Q: What surface of the target does this minibinder cover?

A: A largely hydrophobic stretch of β-strands and neighbouring loops on SsuB, the aliphatic sulfonates import ATP-binding protein. All structures and binding outcomes here are computational predictions, and none is measured.

Q: The target sequence is MVIARSLIANPGIILMDEPNRGLDNETALQIDLLIADLWQKLQSTVILVTHNIDQAIFLGSDIYIMGGKPARIVQHFKVPIGFPRTRETKRSREFLDLGGQIEEYLYQL

The starting binder is MKIIEKIKELIKKLEDSGDDDEVVQILIAILKVILDILEKEGEDFFSNPHEIAFLVPGTDDDDEKNDEILEKLIAYLNEFFSEILSN

Here is the predicted structure of the unmutated complex.
Amino acid sequence: MVIARSLIANPGIILMDEPNRGLDNETALQIDLLIADLWQKLQSTVILVTHNIDQAIFLGSDIYIMGGKPARIVQHFKVPIGFPRTRETKRSREFLDLGGQIEEYLYQL
Amino acid sequence: MKIIEKIKELIKKLEDSGDDDEVVQILIAILKVILDILEKEGEDFFSNPHEIAFLVPGTDDDDEKNDEILEKLIAYLNEFFSEILSN
């Protein structure tokens, strides 16, 4: 089980670290769908920490790119995709374009 | 707001420690983003959901190191938020 260790003890903030890691593609998608649905119902603030670009886009509204030595915020992307997030979201132009944009940015670092 | 001052104190403590550890530097950067949002929104922060993703650098070749960094970072954030939100 690679799902993040813990939720915040108080309502309103949820912390996650790559909750679908180590799963096959279909199972990982189902976990991401479940997470997105649950957080929408809870109306909570979610802080996701991840190495996975697709997950950051699928679950996030704001993506902060970390880099450098020492580590710092080097870029900020807004996700132009509304909620709910669905299976079709990962095929959308907006998702794929942002993914490519972030990949190209990271490659040039 | 007491949370804002607590975050500022933690950032200063971490910066003053001189700790160049990668996890500590990532934590400082995250706390600064959260502080900026809190200063702009004030009490509205807790009434508005936020979906914030921090994309942390890693390599495909070192999954153990990447996992260790994330685990430590989540533990620090969880401990901090549990403490300040419970008080």

How do they fit together?

A: Binder residues 50 to 56 form a strand that hydrogen-bonds between two target strands, along V46 to T50 and D62 to M66. Binder helices 2 and 4 lie against the adjoining surface.

Q: What happens with the binder changes I37->K, P49->T, A53->V and L70->R?

A: This mutant scores above the start and becomes the working design. K37 gains a salt bridge to target D62. R70 trades hydrophobic packing for salt bridges to target D17 and E18, despite nearby arginines. T49 and V53 keep their predecessors' partners. The new charge pairs may help, but no change is isolated.

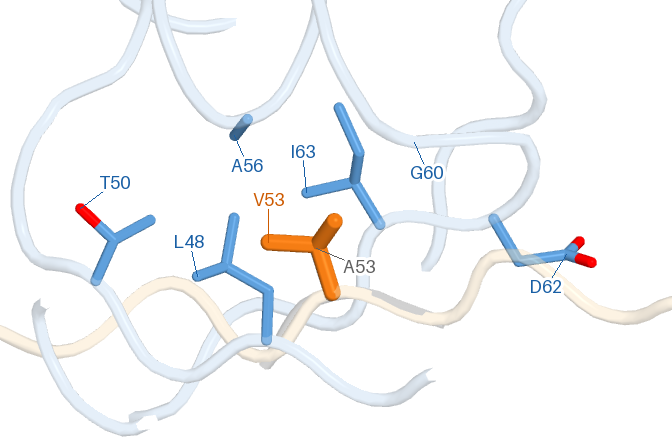
A53->V near target L48, A56 and I63, with the old side chain gray, the new orange and target residues blue. Throughout, dashed lines are the polar contacts of just the one model drawn; a bond that most other predictions lack is treated as absent in the text.

Q: How about A29->I, E51->G and L55->Q?

A: The mutant scores far below the working design. In the strand, G51 loses packing on target W39, V46 and F83, and polar Q55 leaves target T50 and I53. I29 adds target R72. The backbone pairing survives, suggesting it is insufficient without side-chain packing.

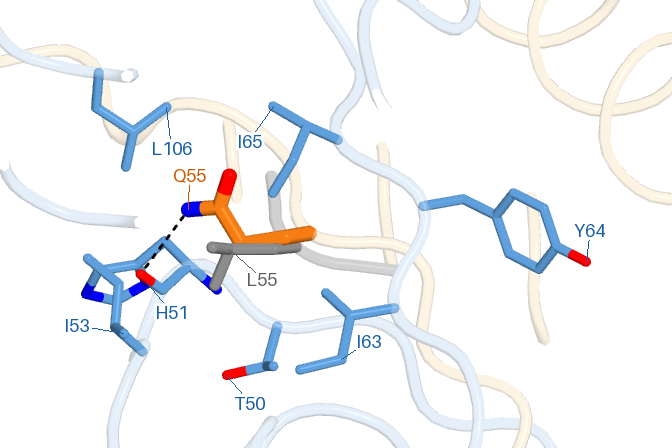
L55->Q beside target T50, H51, I53 and I65.

Q: And E51->M, G58->D and S82->D?

A: Together they score far below it. M51 keeps target W39 and gains L59, but loses F83 and the side-chain hydrogen bond to S61. In the binder loop, D58 meets target H51, while D82 has no stable partner. These contacts don't identify a culprit.

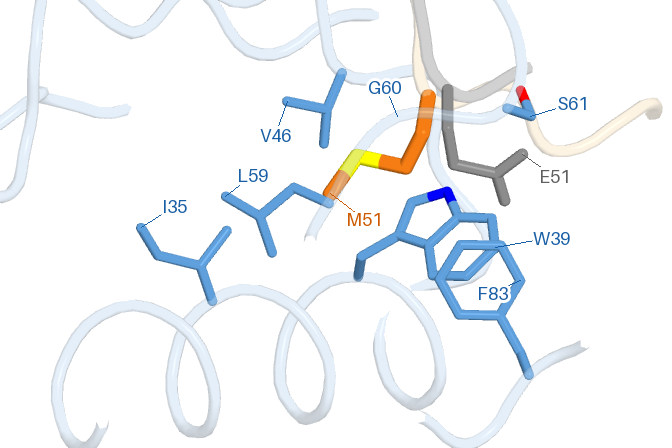
E51->M among target W39, V46, L59 and S61.

Q: What do I26->A, V53->W and G58->L do?

A: They score far below the working design, and the binder shifts. W53 pairs with target V46 and L48 instead of D62 and Y64, as though too bulky for valine's place. A26 loses target V49, while L58 reaches target I65 and L106.

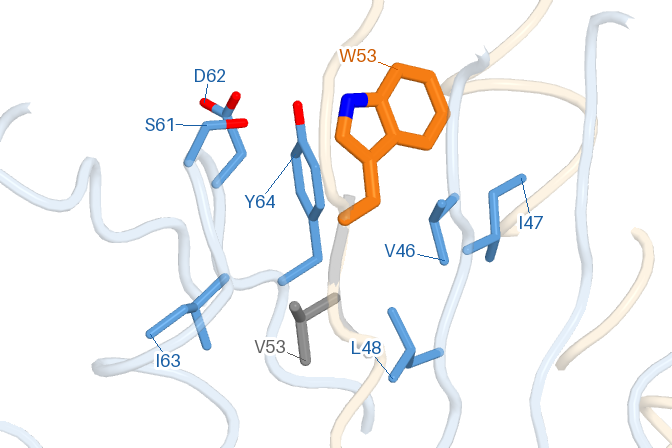
V53->W near target I47, L48, D62 and Y64.

Q: Take I30->Y, I34->W, L55->Y and D67->R.

A: That mutant scores far below it, with no reliable placement on the target. In the working design, binder I30 and I34 rest on target I47, L55 meets target I53, and D67 pairs with target R5 and R21. Crowding and charge repulsion are plausible but unconfirmed.

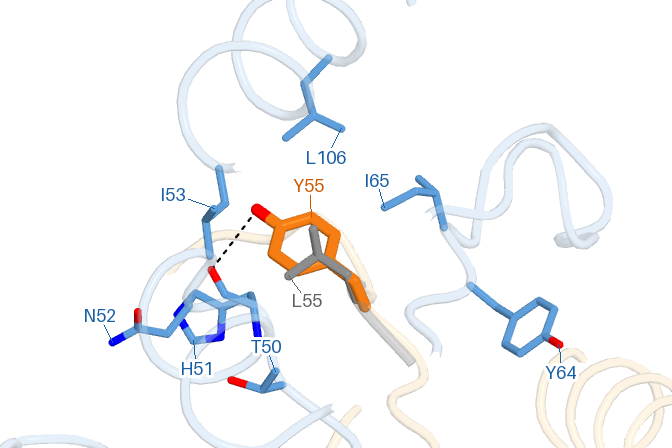
L55->Y with target H51, I53 and I65.

Q: Where do T49->V, V56->A and I74->V land?

A: Far below the working design. At the strand's end, A56 keeps its backbone bond but loses packing on target V49, H51 and M66. In helix 4, V74 loses target D17, while V49 in the binder loop still meets target Q43. The shortened side chains probably leave gaps.

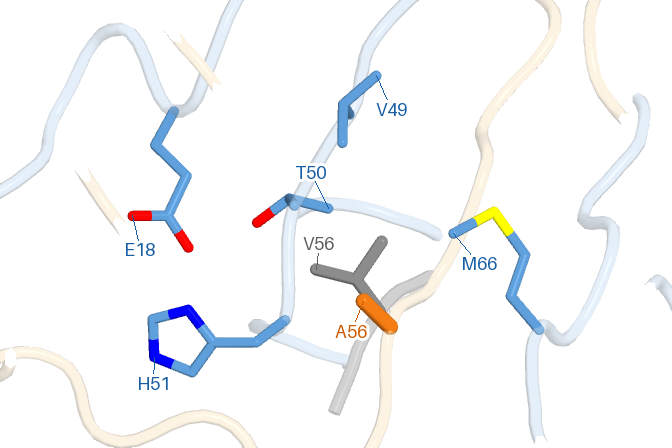
V56->A beside target V49, H51 and M66.

Q: What about I26->G, F45->A and L77->P?

A: This combination scores far below it, and its position is too uncertain to read contacts. Before the changes, binder I26 touches target V49, and F45 target T45. Glycine and proline could also destabilise helices 2 and 4.

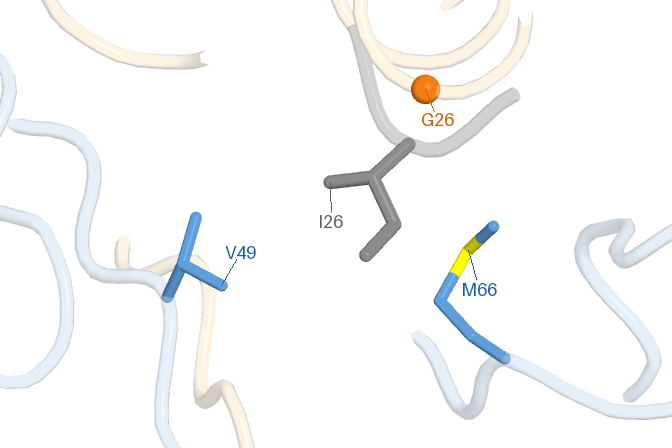
I26->G near target V49 and M66, with the mutant overlaid on the earlier design's pose.

Q: Suppose the changes are F54->H, L55->Y and R70->K.

A: The result scores far below the working design. H54 loses target I47 and I73, perhaps because histidine is too small and polar there. Y55 reaches target L106 but leaves T50, and K70 loses the salt bridge to target D17. Any could contribute.

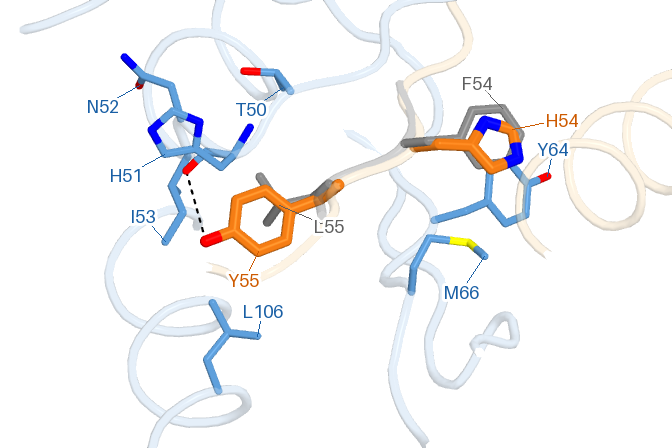
L55->Y and F54->H near target H51, I53, Y64 and M66.

Q: How do D62->F, R70->P, E71->K and N78->M fare?

A: They score below it. P70 forfeits both salt bridges and puts proline inside helix 4, a likely cost. M78 adds packing on target R5, K71 only grazes target D17, and F62 finds no lasting contact.

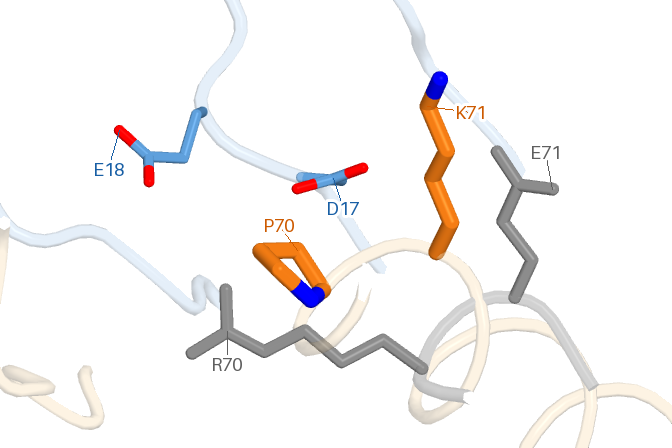
R70->P and E71->K near target D17 and E18, with the old binder overlaid on the new pose.

Q: And A29->V, L55->M, P57->E and L85->V?

A: The score falls far below the working design's. V85 loses target I13, and M55 exchanges target T50 and N52 for A56 and I63. V29 keeps its partners, and E57 gains a backbone bond to target M66. The contacts don't clearly explain so large a drop.

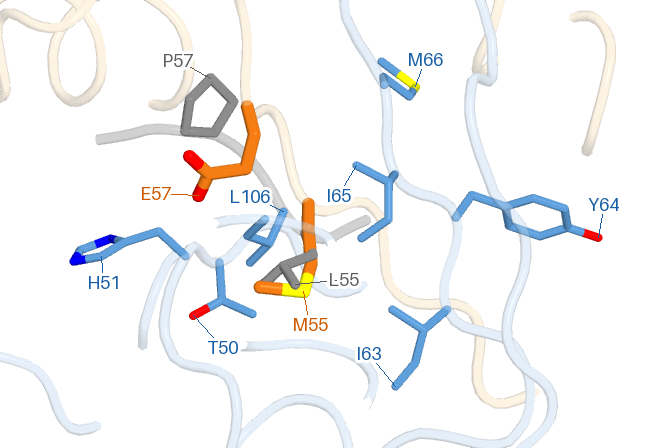
L55->M and P57->E near target T50, I63, I65 and M66.

Q: What does D67->L do alone?

A: It scores above the working design and is carried forward. This helix 4 position gives up salt bridges to target R5 and R21 and packs against R21 instead, presumably along its hydrocarbon stem. Binder R70 no longer sits close to that like charge, and binder I30 gains target L15. Better packing appears to outweigh the lost charge pairs.

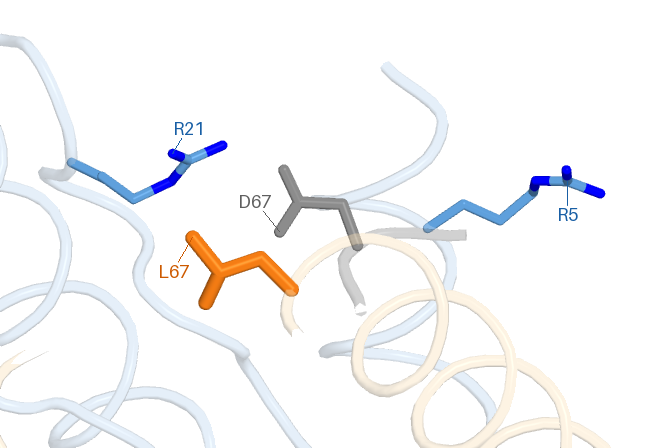
D67->L beside target R5 and R21.

Q: What comes of V53->S, L55->A and N78->Q?

A: A mutant that scores below the new working design. S53 hydrogen-bonds to the backbone of target A56 but loses L48, and A55 keeps only backbone pairing. Q78 loses the hydrogen bond to target L15. Small side chains probably underfill the strand's groove.

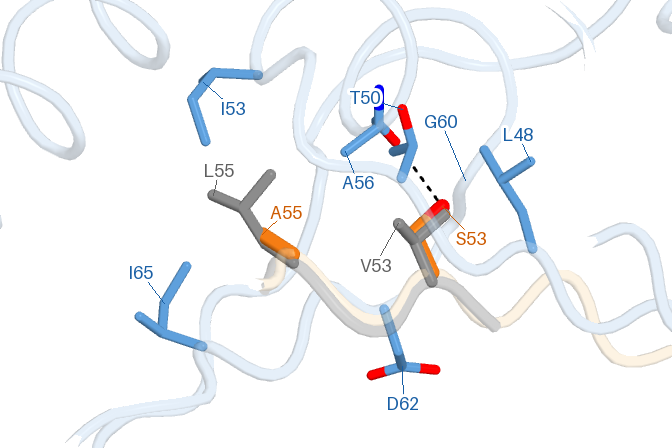
L55->A and V53->S near target L48, I53, A56 and I65.

Q: How about I26->T, I52->L and F81->V?

A: That set scores below it. L52 retains the strand pairing and target Y64, but T26 only brushes target M66, and V81 loses target I13 and L15. Thinner hydrophobic cover from the helices is the likelier cost.

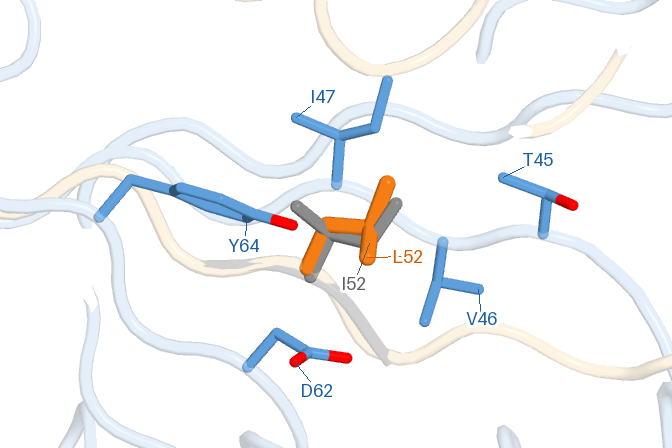
I52->L beside target V46, I47 and Y64.

Q: And I30->Y, F46->V, I52->M and R70->H?

A: These score far below the working design. Y30 moves from target L15 and I47 to V49 and M66. H70 has a hydrogen bond to target E18 in place of the salt bridges. M52 keeps its partners, and binder position 46 stays without one. Bulk at 30 and lost charge at 70 are both suspects.

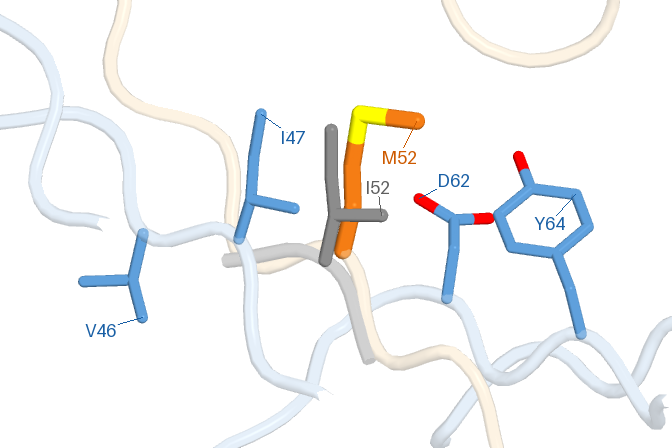
I52->M near target V46, I47 and Y64.

Q: What about R70->K by itself?

A: Lysine scores below arginine. It still forms salt bridges with target D17 and E18 but loses packing on target V49, and binder L67 loses target R21. Charge alone seems insufficient, and arginine's longer, flat-ended side chain may fit better.

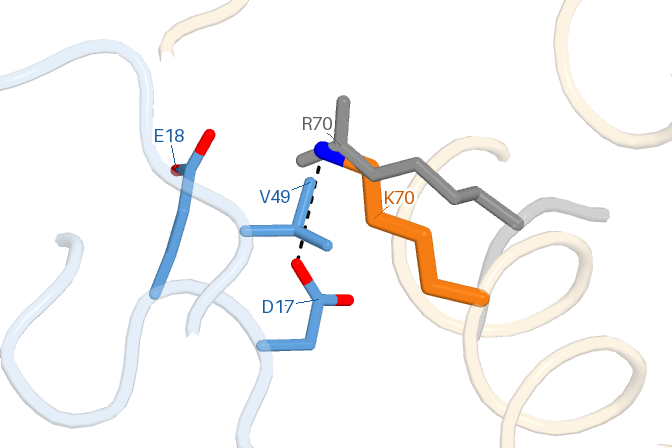
R70->K with target D17, E18 and V49.

Q: And L55->I?

A: It scores level with the working design, which keeps leucine. I55 swaps target T50 and H51 for A56 and I63 while holding I53 and I65. Either branched hydrophobic residue apparently fills this space.

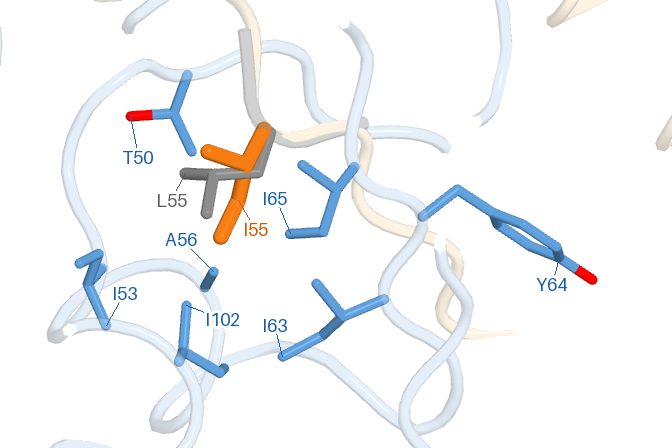
L55->I among target I53, A56, I63 and I65.

Q: Where do I30->F, E51->K and I74->M end up?

A: Far below the working design in score. F30 loses target L15, K51 loses target V46 and the side-chain bond to S61, and M74 leaves target V49 for R5 and M16. Each gives up a hydrophobic partner, so the cost may be shared.

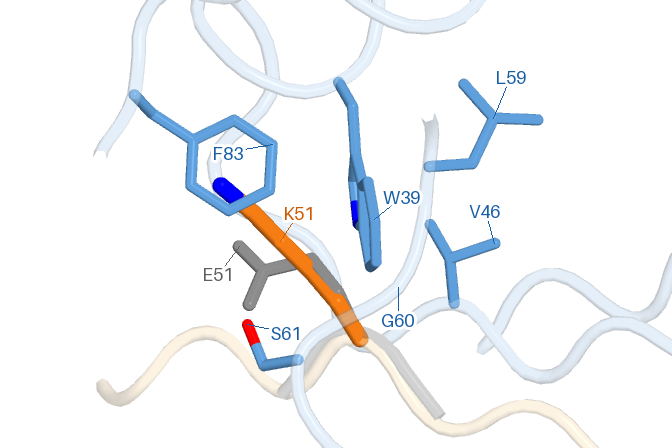
E51->K near target W39, V46, S61 and F83.

Q: What happens with T49->P, E51->M and S86->N?

A: This mutant scores above the working design and replaces it. The restored P49 packs on target W39 and Q43, and binder H50 gains a backbone bond to W39. M51 lies among hydrophobic target W39, V46 and L59, while N86 just grazes target A9. E51->M also appears in an earlier mutant that scores far below its parent, so any benefit may depend on the accompanying changes.

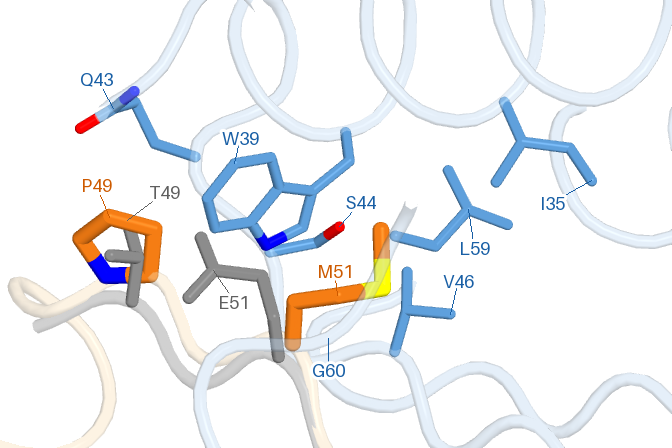
E51->M and T49->P near target W39, Q43, V46 and L59.

Q: How do E64->P, R70->Y, N78->D and N86->D compare?

A: They score far below that design. Y70 loses the salt bridges and target V49. D78 trades its hold on target L15 for a salt bridge to R5. P64 and D86 make no stable contacts. Losing arginine probably matters, as it does alone.

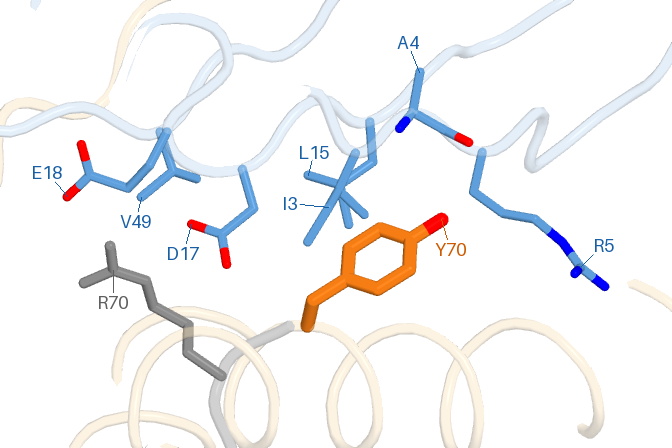
R70->Y near target I3, D17, E18 and V49.

Q: Which design is best overall?

A: The one carrying I37->K, E51->M, A53->V, D67->L, L70->R and S86->N. It scores far above the start, and its interface is predicted with confidence.

Its sequence is MKIIEKIKELIKKLEDSGDDDEVVQILIAILKVILDKLEKEGEDFFSNPHMIVFLVPGTDDDDEKNLEIREKLIAYLNEFFSEILNN

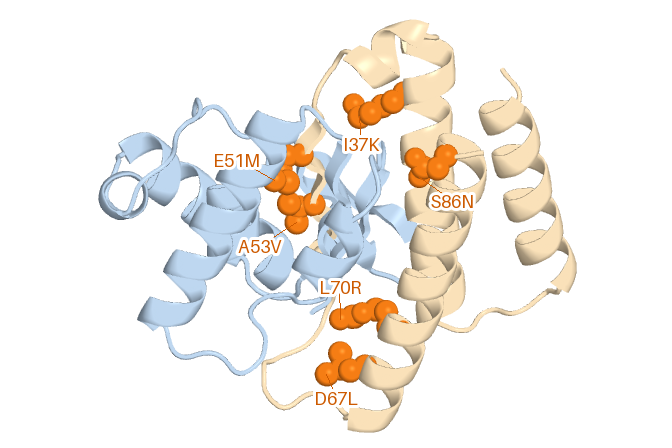
The whole final complex, with the target pale blue, the binder pale orange and side chains that differ from the start as orange spheres.

Q: So what does this target want from a binder?

A: The predictions favor a strand paired along both edges and clad in well-fitted hydrophobic side chains. That means binder M51 by target W39, V53 by target L48, aromatic F54 across target I47, Y64 and I73, leucine or isoleucine at 55, and V56 over target V49.

From the helices, they favor I30, I34, I74 and F81 covering the patch around target I13, L15 and I47, with N78 bonding to the L15 backbone. The clearest evidence comes from single changes: arginine over lysine at binder 70, facing target D17 and E18, and leucine over aspartate at 67, against target R21.

They disfavor aromatics at binder 30 and 53, shrinking the packed side chains, and proline within helix 4, though those warnings rest on combined changes.